Shaping a minibinder against a polyketide cyclase

The target is a polyketide cyclase from Actinomycetes, or possibly one domain of it. Its binding site combines a helical surface, rich in methionine and aromatic residues, with neighboring strands and loops.

Target sequence: MINYESSTYIARPAEEVFAYVADVRNDQHWHKDVKSATVTKGDGQLAVGTVFDVKGMVSGTEEIIAYEAPHKVVLRGGEMGKIVPTDIRTIEPVDGGVRFTRHIDIDADGFMGWMTNRMLGWATKRNAQFVENLKQVLERG

The starting binder, with 63 residues and three helices: SLKKKLIKKLKKEAKKLTKEPREIALKVINVFEGLPDSILGVKSDDDVDEKEASFPQLMRTLA

Folding the sequences together gives this model.
Amino acid sequence: MINYESSTYIARPAEEVFAYVADVRNDQHWHKDVKSATVTKGDGQLAVGTVFDVKGMVSGTEEIIAYEAPHKVVLRGGEMGKIVPTDIRTIEPVDGGVRFTRHIDIDADGFMGWMTNRMLGWATKRNAQFVENLKQVLERG
Amino acid sequence: SLKKKLIKKLKKEAKKLTKEPREIALKVINVFEGLPDSILGVKSDDDVDEKEASFPQLMRTLA
Repeated sequence: MINYESSTYIARPAEEVFAYVADVRNDQHWHKDVKSATVTKGDGQLAVGTVFDVKGMVSGTEEIIAYEAPHKVVLRGGEMGKIVPTDIRTIEPVDGGVRFTRHIDIDADGFMGWMTNRMLGWATKRNAQFVENLKQVLERG
Repeated sequence: SLKKKLIKKLKKEAKKLTKEPREIALKVINVFEGLPDSILGVKSDDDVDEKEASFPQLMRTLA
């Protein structure tokens, strides 16, 4: 399993952080590669089975496959062939706030696995920028 | 060759990206172009399927 992750401290309650990051429609405000997202499956309350249509650098879908408020949401990417990212967003209470972690698992082998591994350093640096943006967005509001 | 066709496809797809991801994608493609096939860790030509190699898929997994 190829993976990368980044973490940051956010001085906000776990319930506030979770509600924000579990709603992929908010990703455009902290993830520079996302322009918009809309719910295409589900009734507006977020749950396992909710699907978002995400537009941005590369468009596709994200499905909630685990929803464990206020500590964990898992999003499975789709519509891009057989290689599927899994975005695991976790919230650990710590003194005065939370530690937020965005962990990406990638199921790829062969040449696509080689390409993925060559780019993990870059992906990790970008992910760190995204989670820092999230911290700033949440701590300002 | 298959490697040359793959590189051409990957460069074409990478050039459609925005500036930062394009620059890193092209750097990685140039590393691949400069390596002999025997040291890439690819087991055989069967491990490199031109239809399954896609920069949009790769960039999705890295976003």

The binder's second helix lies against target Trp114, Met115, Met119 and Trp122, while its first touches target Phe111. Its third helix reaches the strands and loops around target Glu62 and Ile83. All structures and outcomes here are computer predictions, not measurements.

What does R60E do to the starting design? Computed binding goes down. In the binder's third helix, Arg60 forms a salt bridge with target Glu62 and a hydrogen bond to the backbone of target Thr61. The variant has no reliable pose, but glutamate would probably repel that acidic partner.

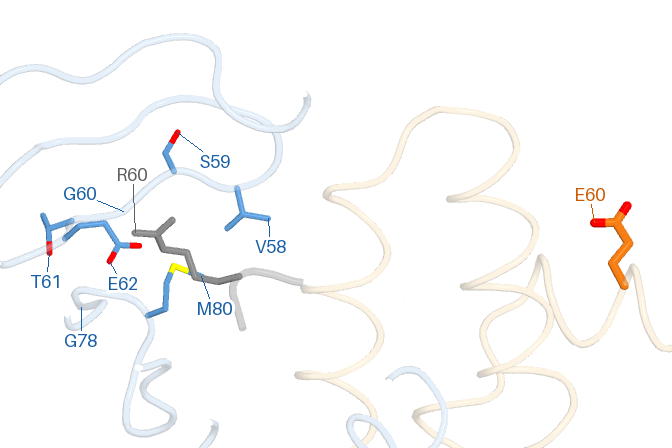
R60E overlaid on the earlier pose near target Val58, Thr61 and Glu62, with the old side chain gray, the new one orange and target residues blue. In every panel, a dashed line is a polar contact in that particular model; the text follows the consensus of the predictions, so the two can differ.

How does L40Y fare? It underperforms the start in silico. Leu40, in a binder loop, rests against target Trp114. Tyrosine may be too bulky here, although the pose is too uncertain to tell.

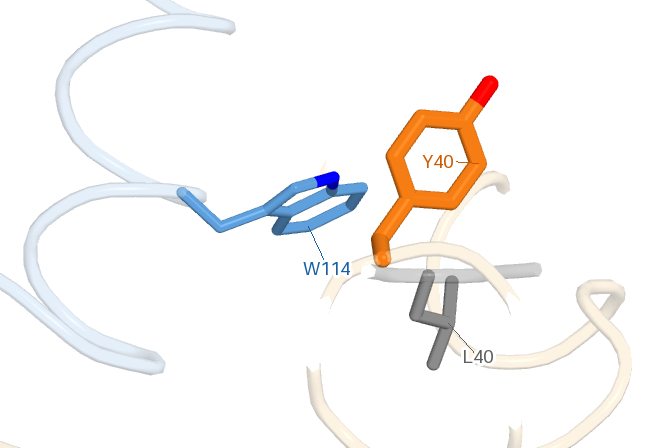
L40Y beside target Trp114.

What about R60K? Computed binding falls, and the binder cannot be placed with confidence. Lysine keeps the positive charge, so arginine's reach and hydrogen-bonding geometry probably matter near target Glu62.

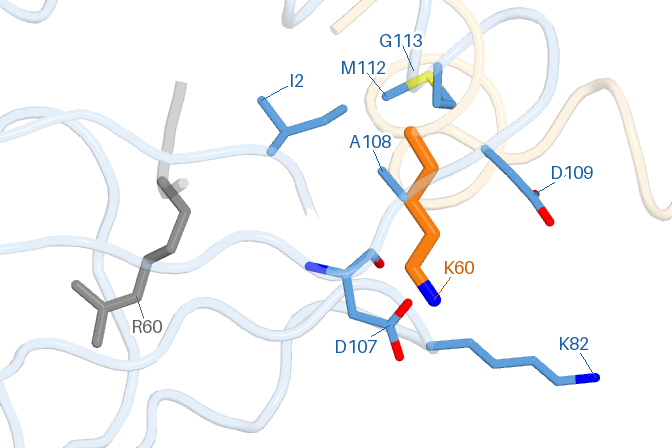
R60K overlaid on the earlier pose, with target Lys82, Asp107 and Asp109.

What happens with V28L? The variant underperforms in silico. Val28, in the binder's second helix, nestles among target Met115, Arg118 and Met119. No dependable pose emerges for leucine, whose extra length may crowd them.

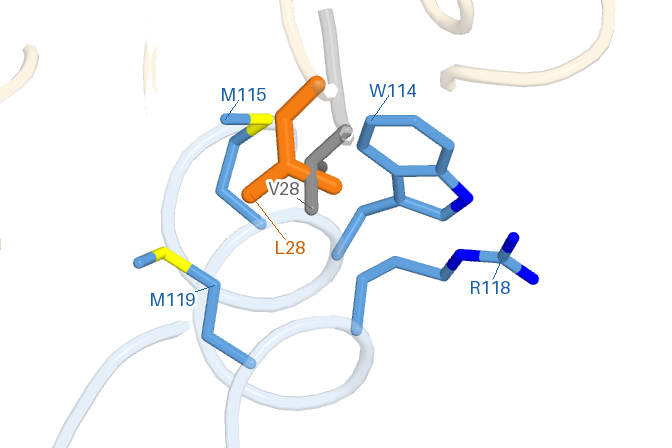
V28L among target Trp114, Met115, Arg118 and Met119.

How do R60E and A63S behave together? They lower computed binding. The binder's terminal Ala63 makes backbone hydrogen bonds to target His31 and Arg102, but the variant's contacts are uncertain. R60E is unfavorable alone, so this says little about serine.

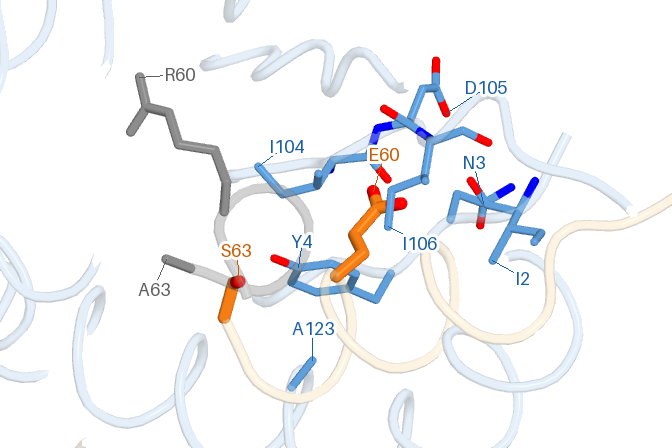
R60E and A63S overlaid on the earlier pose, with target Tyr4, Ile104 and Ile106.

What comes of E20Y with E52N? The pair underperforms in silico, leaving the start as the best design so far. Tyrosine cannot keep binder Glu20's salt bridge to target Arg126, while binder Glu52 only grazes target Lys82 and Met112. The bridge is a plausible cause, but the pose is unreliable and neither mutation is tested alone.

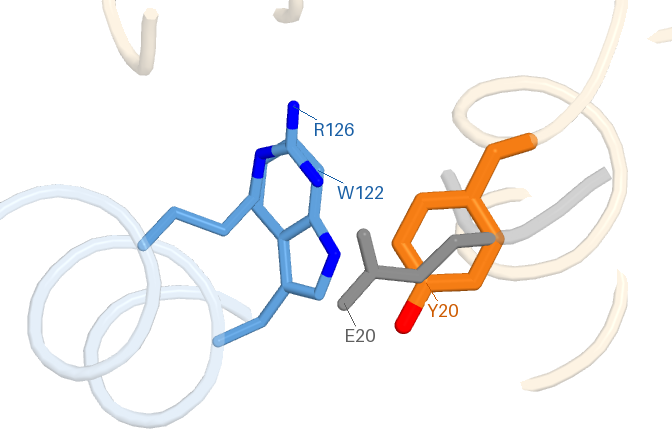
E20Y near target Trp122 and Arg126.

What does V31E do? Computed binding goes up, and the mutation is kept. Val31, in the binder's second helix, hardly reaches target Arg118. Glutamate forms a salt bridge with it and also lies against target Trp114. Pairing charges at the edge of the hydrophobic patch probably explains the gain.

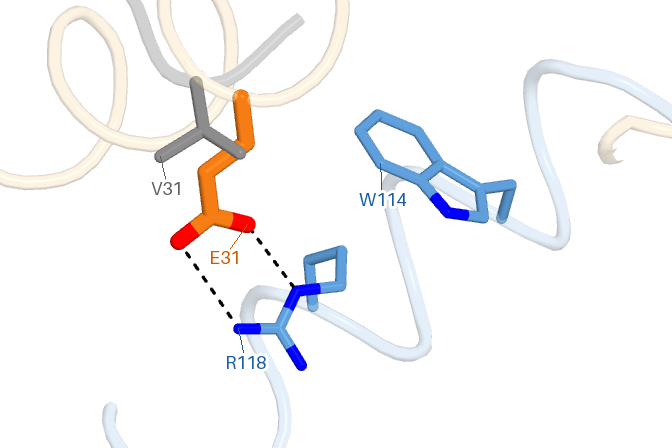
V31E beside target Trp114 and Arg118.

How does the neighboring F32A fare? It outperforms the best design so far by a large margin in silico and is carried forward. Alanine touches target Phe111 and Trp114, just as phenylalanine does. Elsewhere, binder Lys51 meets target Phe111 and Met112, and binder Thr61 regains a backbone hydrogen bond to target Tyr4. The smaller side chain may let the whole binder settle more comfortably.

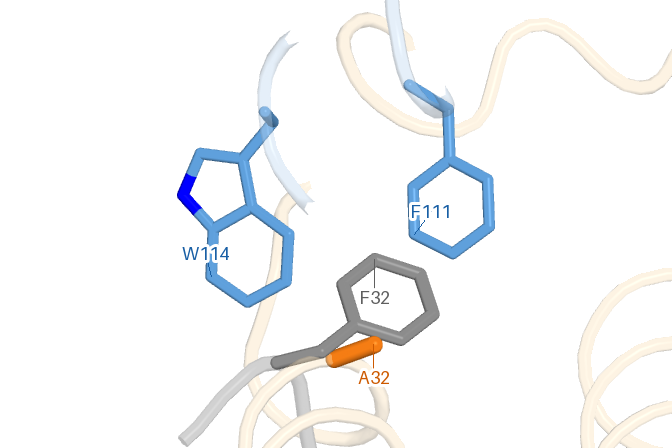
F32A beside target Phe111 and Trp114.

What about L40V with P56K? Computed binding rises, and both mutations join the best design so far. Binder Val40 keeps the contact with target Phe111, while Lys56, in the binder's third helix, only brushes target Val58 and Met80. Binder Leu17 and Thr18 gain contacts with target Met57 and Asp33, respectively. Removing proline may relax the helix, but this round cannot separate the mutations.

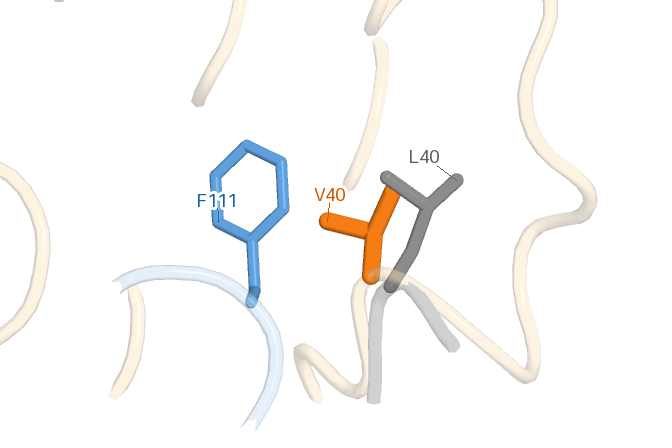
L40V beside target Phe111.

What happens with A25S and V28A? Computed binding drops steeply, and both are discarded. Binder Ala25 scarcely meets target Met119, whereas binder Val28 now contacts target Trp114, Met115, Arg118 and Met119. The variant has no trustworthy pose. Lost packing, a polar serine near a greasy surface, or both could be responsible.

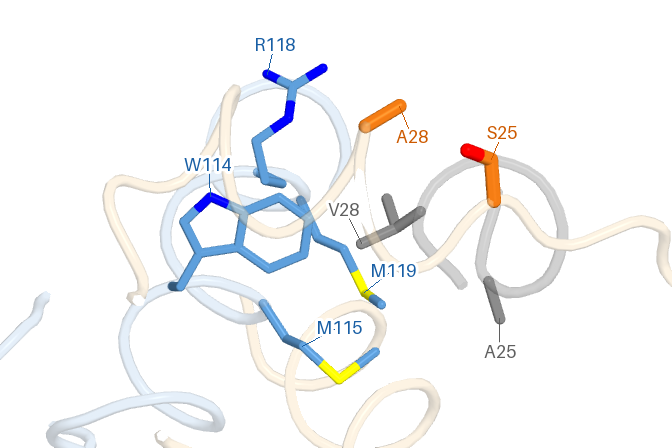
A25S and V28A overlaid on the earlier pose near target Trp114, Met115, Arg118 and Met119.

What does L62F change? Computed binding stays about level, so leucine remains. Near the binder's end, Leu62 touches target Tyr4, Met119 and Ala123. Phenylalanine adds target Ile106 and Trp122, but binder Met59 loses that tryptophan, suggesting a trade of contacts.

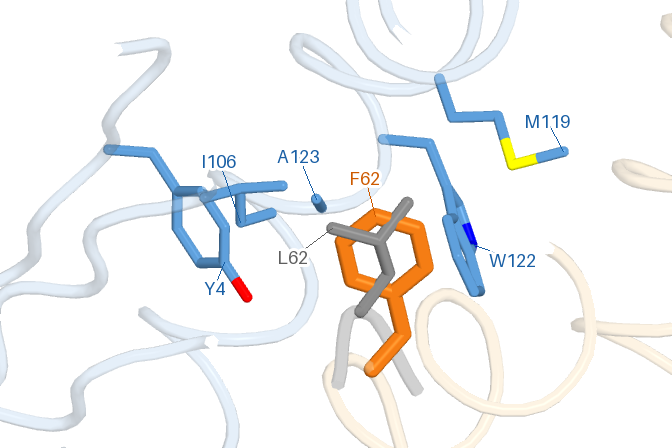
L62F among target Tyr4, Ile106, Met119, Trp122 and Ala123.

How does L58I compare? It roughly ties in silico and is not adopted. In the binder's third helix, isoleucine keeps leucine's contact with target Met112 but exchanges target Ile106 and Thr116 for Ile83. Either hydrophobic shape seems acceptable.

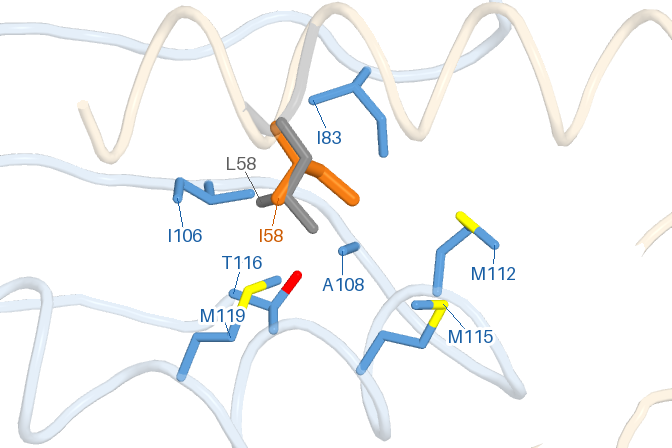
L58I near target Ile83, Ile106, Met112 and Thr116.

What comes of T18S with I24A? Computed binding hardly moves, and neither is kept. In the binder loop, serine preserves threonine's hydrogen bond to target Asp33. In the second helix, alanine still reaches target Trp122, which may explain why isoleucine's bulk is dispensable.

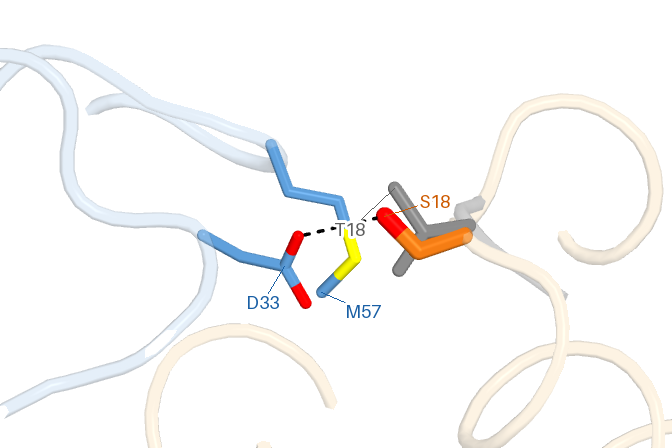
T18S, from the pair with I24A, near target Asp33 and Met57.

What about L35S? The variant performs about equally in silico and is set aside. Leu35, in a binder loop, lies against target Phe111 and Trp114, whereas serine only skims the tryptophan. Binder Ile39 now contacts that ring, perhaps compensating.

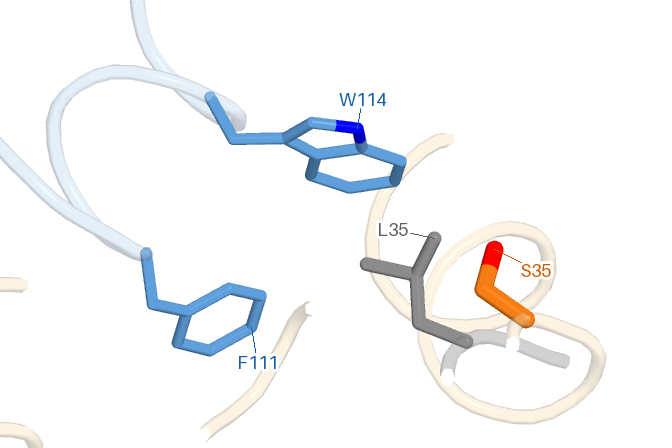
L35S beside target Phe111 and Trp114.

What does T18S do alone? Computed binding is essentially unchanged, and threonine stays. Serine gives up packing against target Asp33 and Met57 but retains the hydrogen bond to the aspartate. Threonine's methyl group appears to add little.

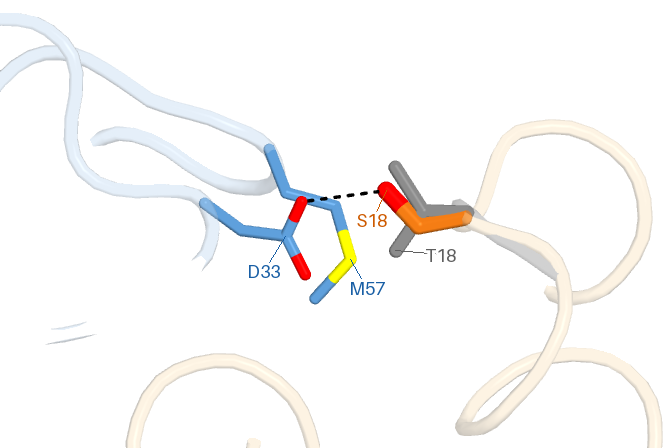
T18S near target Asp33 and Met57.

How does the reversal V40L fare? It roughly matches the best design so far in silico, so valine stays. Both side chains touch target Phe111. Because they are interchangeable here, the earlier paired gain probably owes more to P56K.

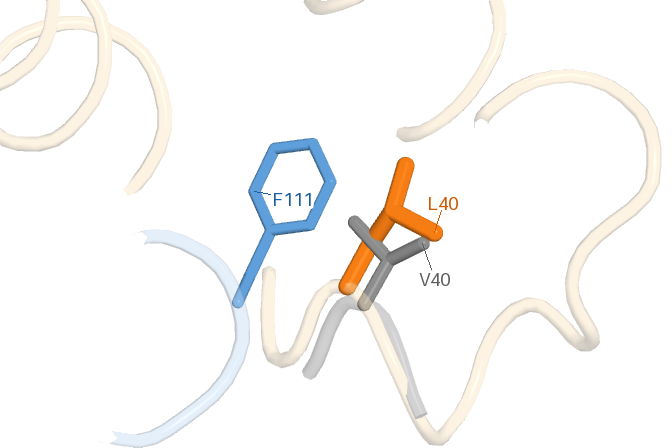
V40L beside target Phe111.

What happens with E50T and R60V? Computed binding goes down, and the pair is dropped. Binder Thr50 keeps glutamate's contact with target Lys82 and adds Gly81. Binder Val60 still touches target Val58 but loses arginine's bonds to target Thr61 and Glu62. That loss is the likelier cause, given the other substitutions at this position, though E50T may contribute.

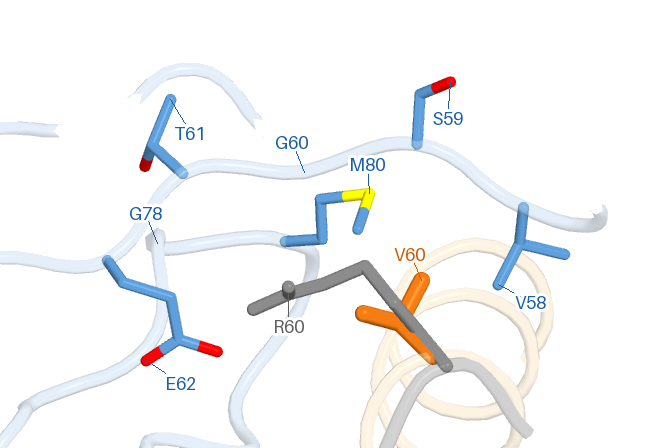
R60V near target Val58, Thr61 and Glu62.

How do I24V and Q57M behave together? Computed binding holds about steady, and neither is retained. Binder Val24 keeps target Trp122 and adds Met119. Binder Gln57 hydrogen-bonds to the backbone of target Gly78 and Ile83, while methionine simply packs into the same region, possibly offsetting the lost bonds.

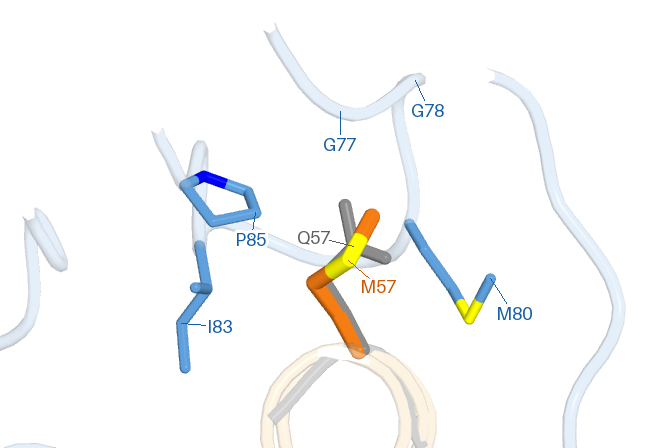
Q57M among target Gly78, Met80, Ile83 and Pro85.

What does A32W do? It underperforms in silico, so alanine stays. Tryptophan still touches target Phe111 and Trp114, but binder Glu31 loses its contact with the latter and binder Leu35 with the former. As with phenylalanine, a large ring may hinder close seating.

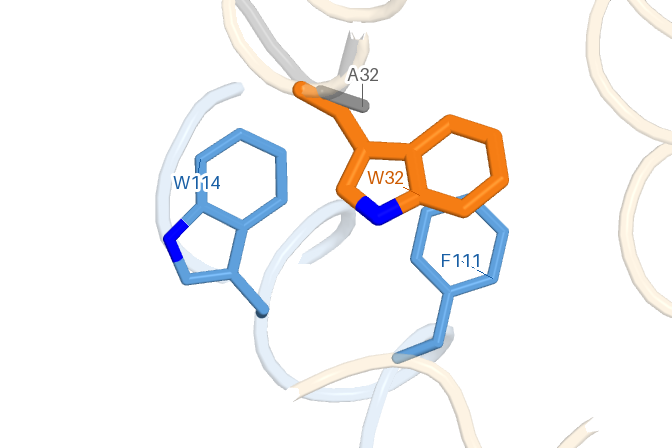
A32W beside target Phe111 and Trp114.

The best design overall carries V31E, F32A, L40V and P56K, and it far outperforms the start in silico, with a confidently predicted interface.

Final sequence: SLKKKLIKKLKKEAKKLTKEPREIALKVINEAEGLPDSIVGVKSDDDVDEKEASFKQLMRTLA

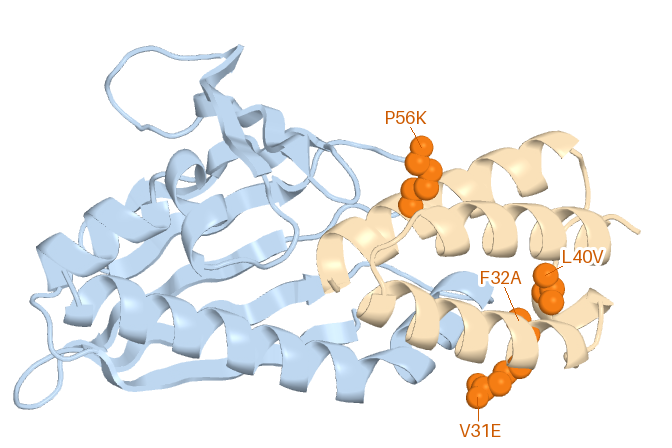
The final complex, with the target pale blue, the binder pale orange and the side chains of V31E, F32A, L40V and P56K as orange spheres.

What does this target want from a binder? The predictions favor a compact hydrophobic face against its helical surface, with valine at binder position 28 and a small alanine at 32. Around that face, they favor acidic residues opposite the target's arginines: binder Glu31 for target Arg118, and probably binder Glu20 for target Arg126. In the binder's third helix, they favor Arg60 facing target Glu62, and probably lysine over proline at 56. Hydrophobic side chains at binder positions 58 and 62 complete the packing, with some freedom of shape, while 18, 24, 35 and 57 tolerate the substitutions tried.

The predictions argue against large aromatic rings at binder position 32, tyrosine at 40, resizing Val28 or replacing Arg60, even with lysine. On this surface, close fit and matched charges appear to matter more than side-chain bulk.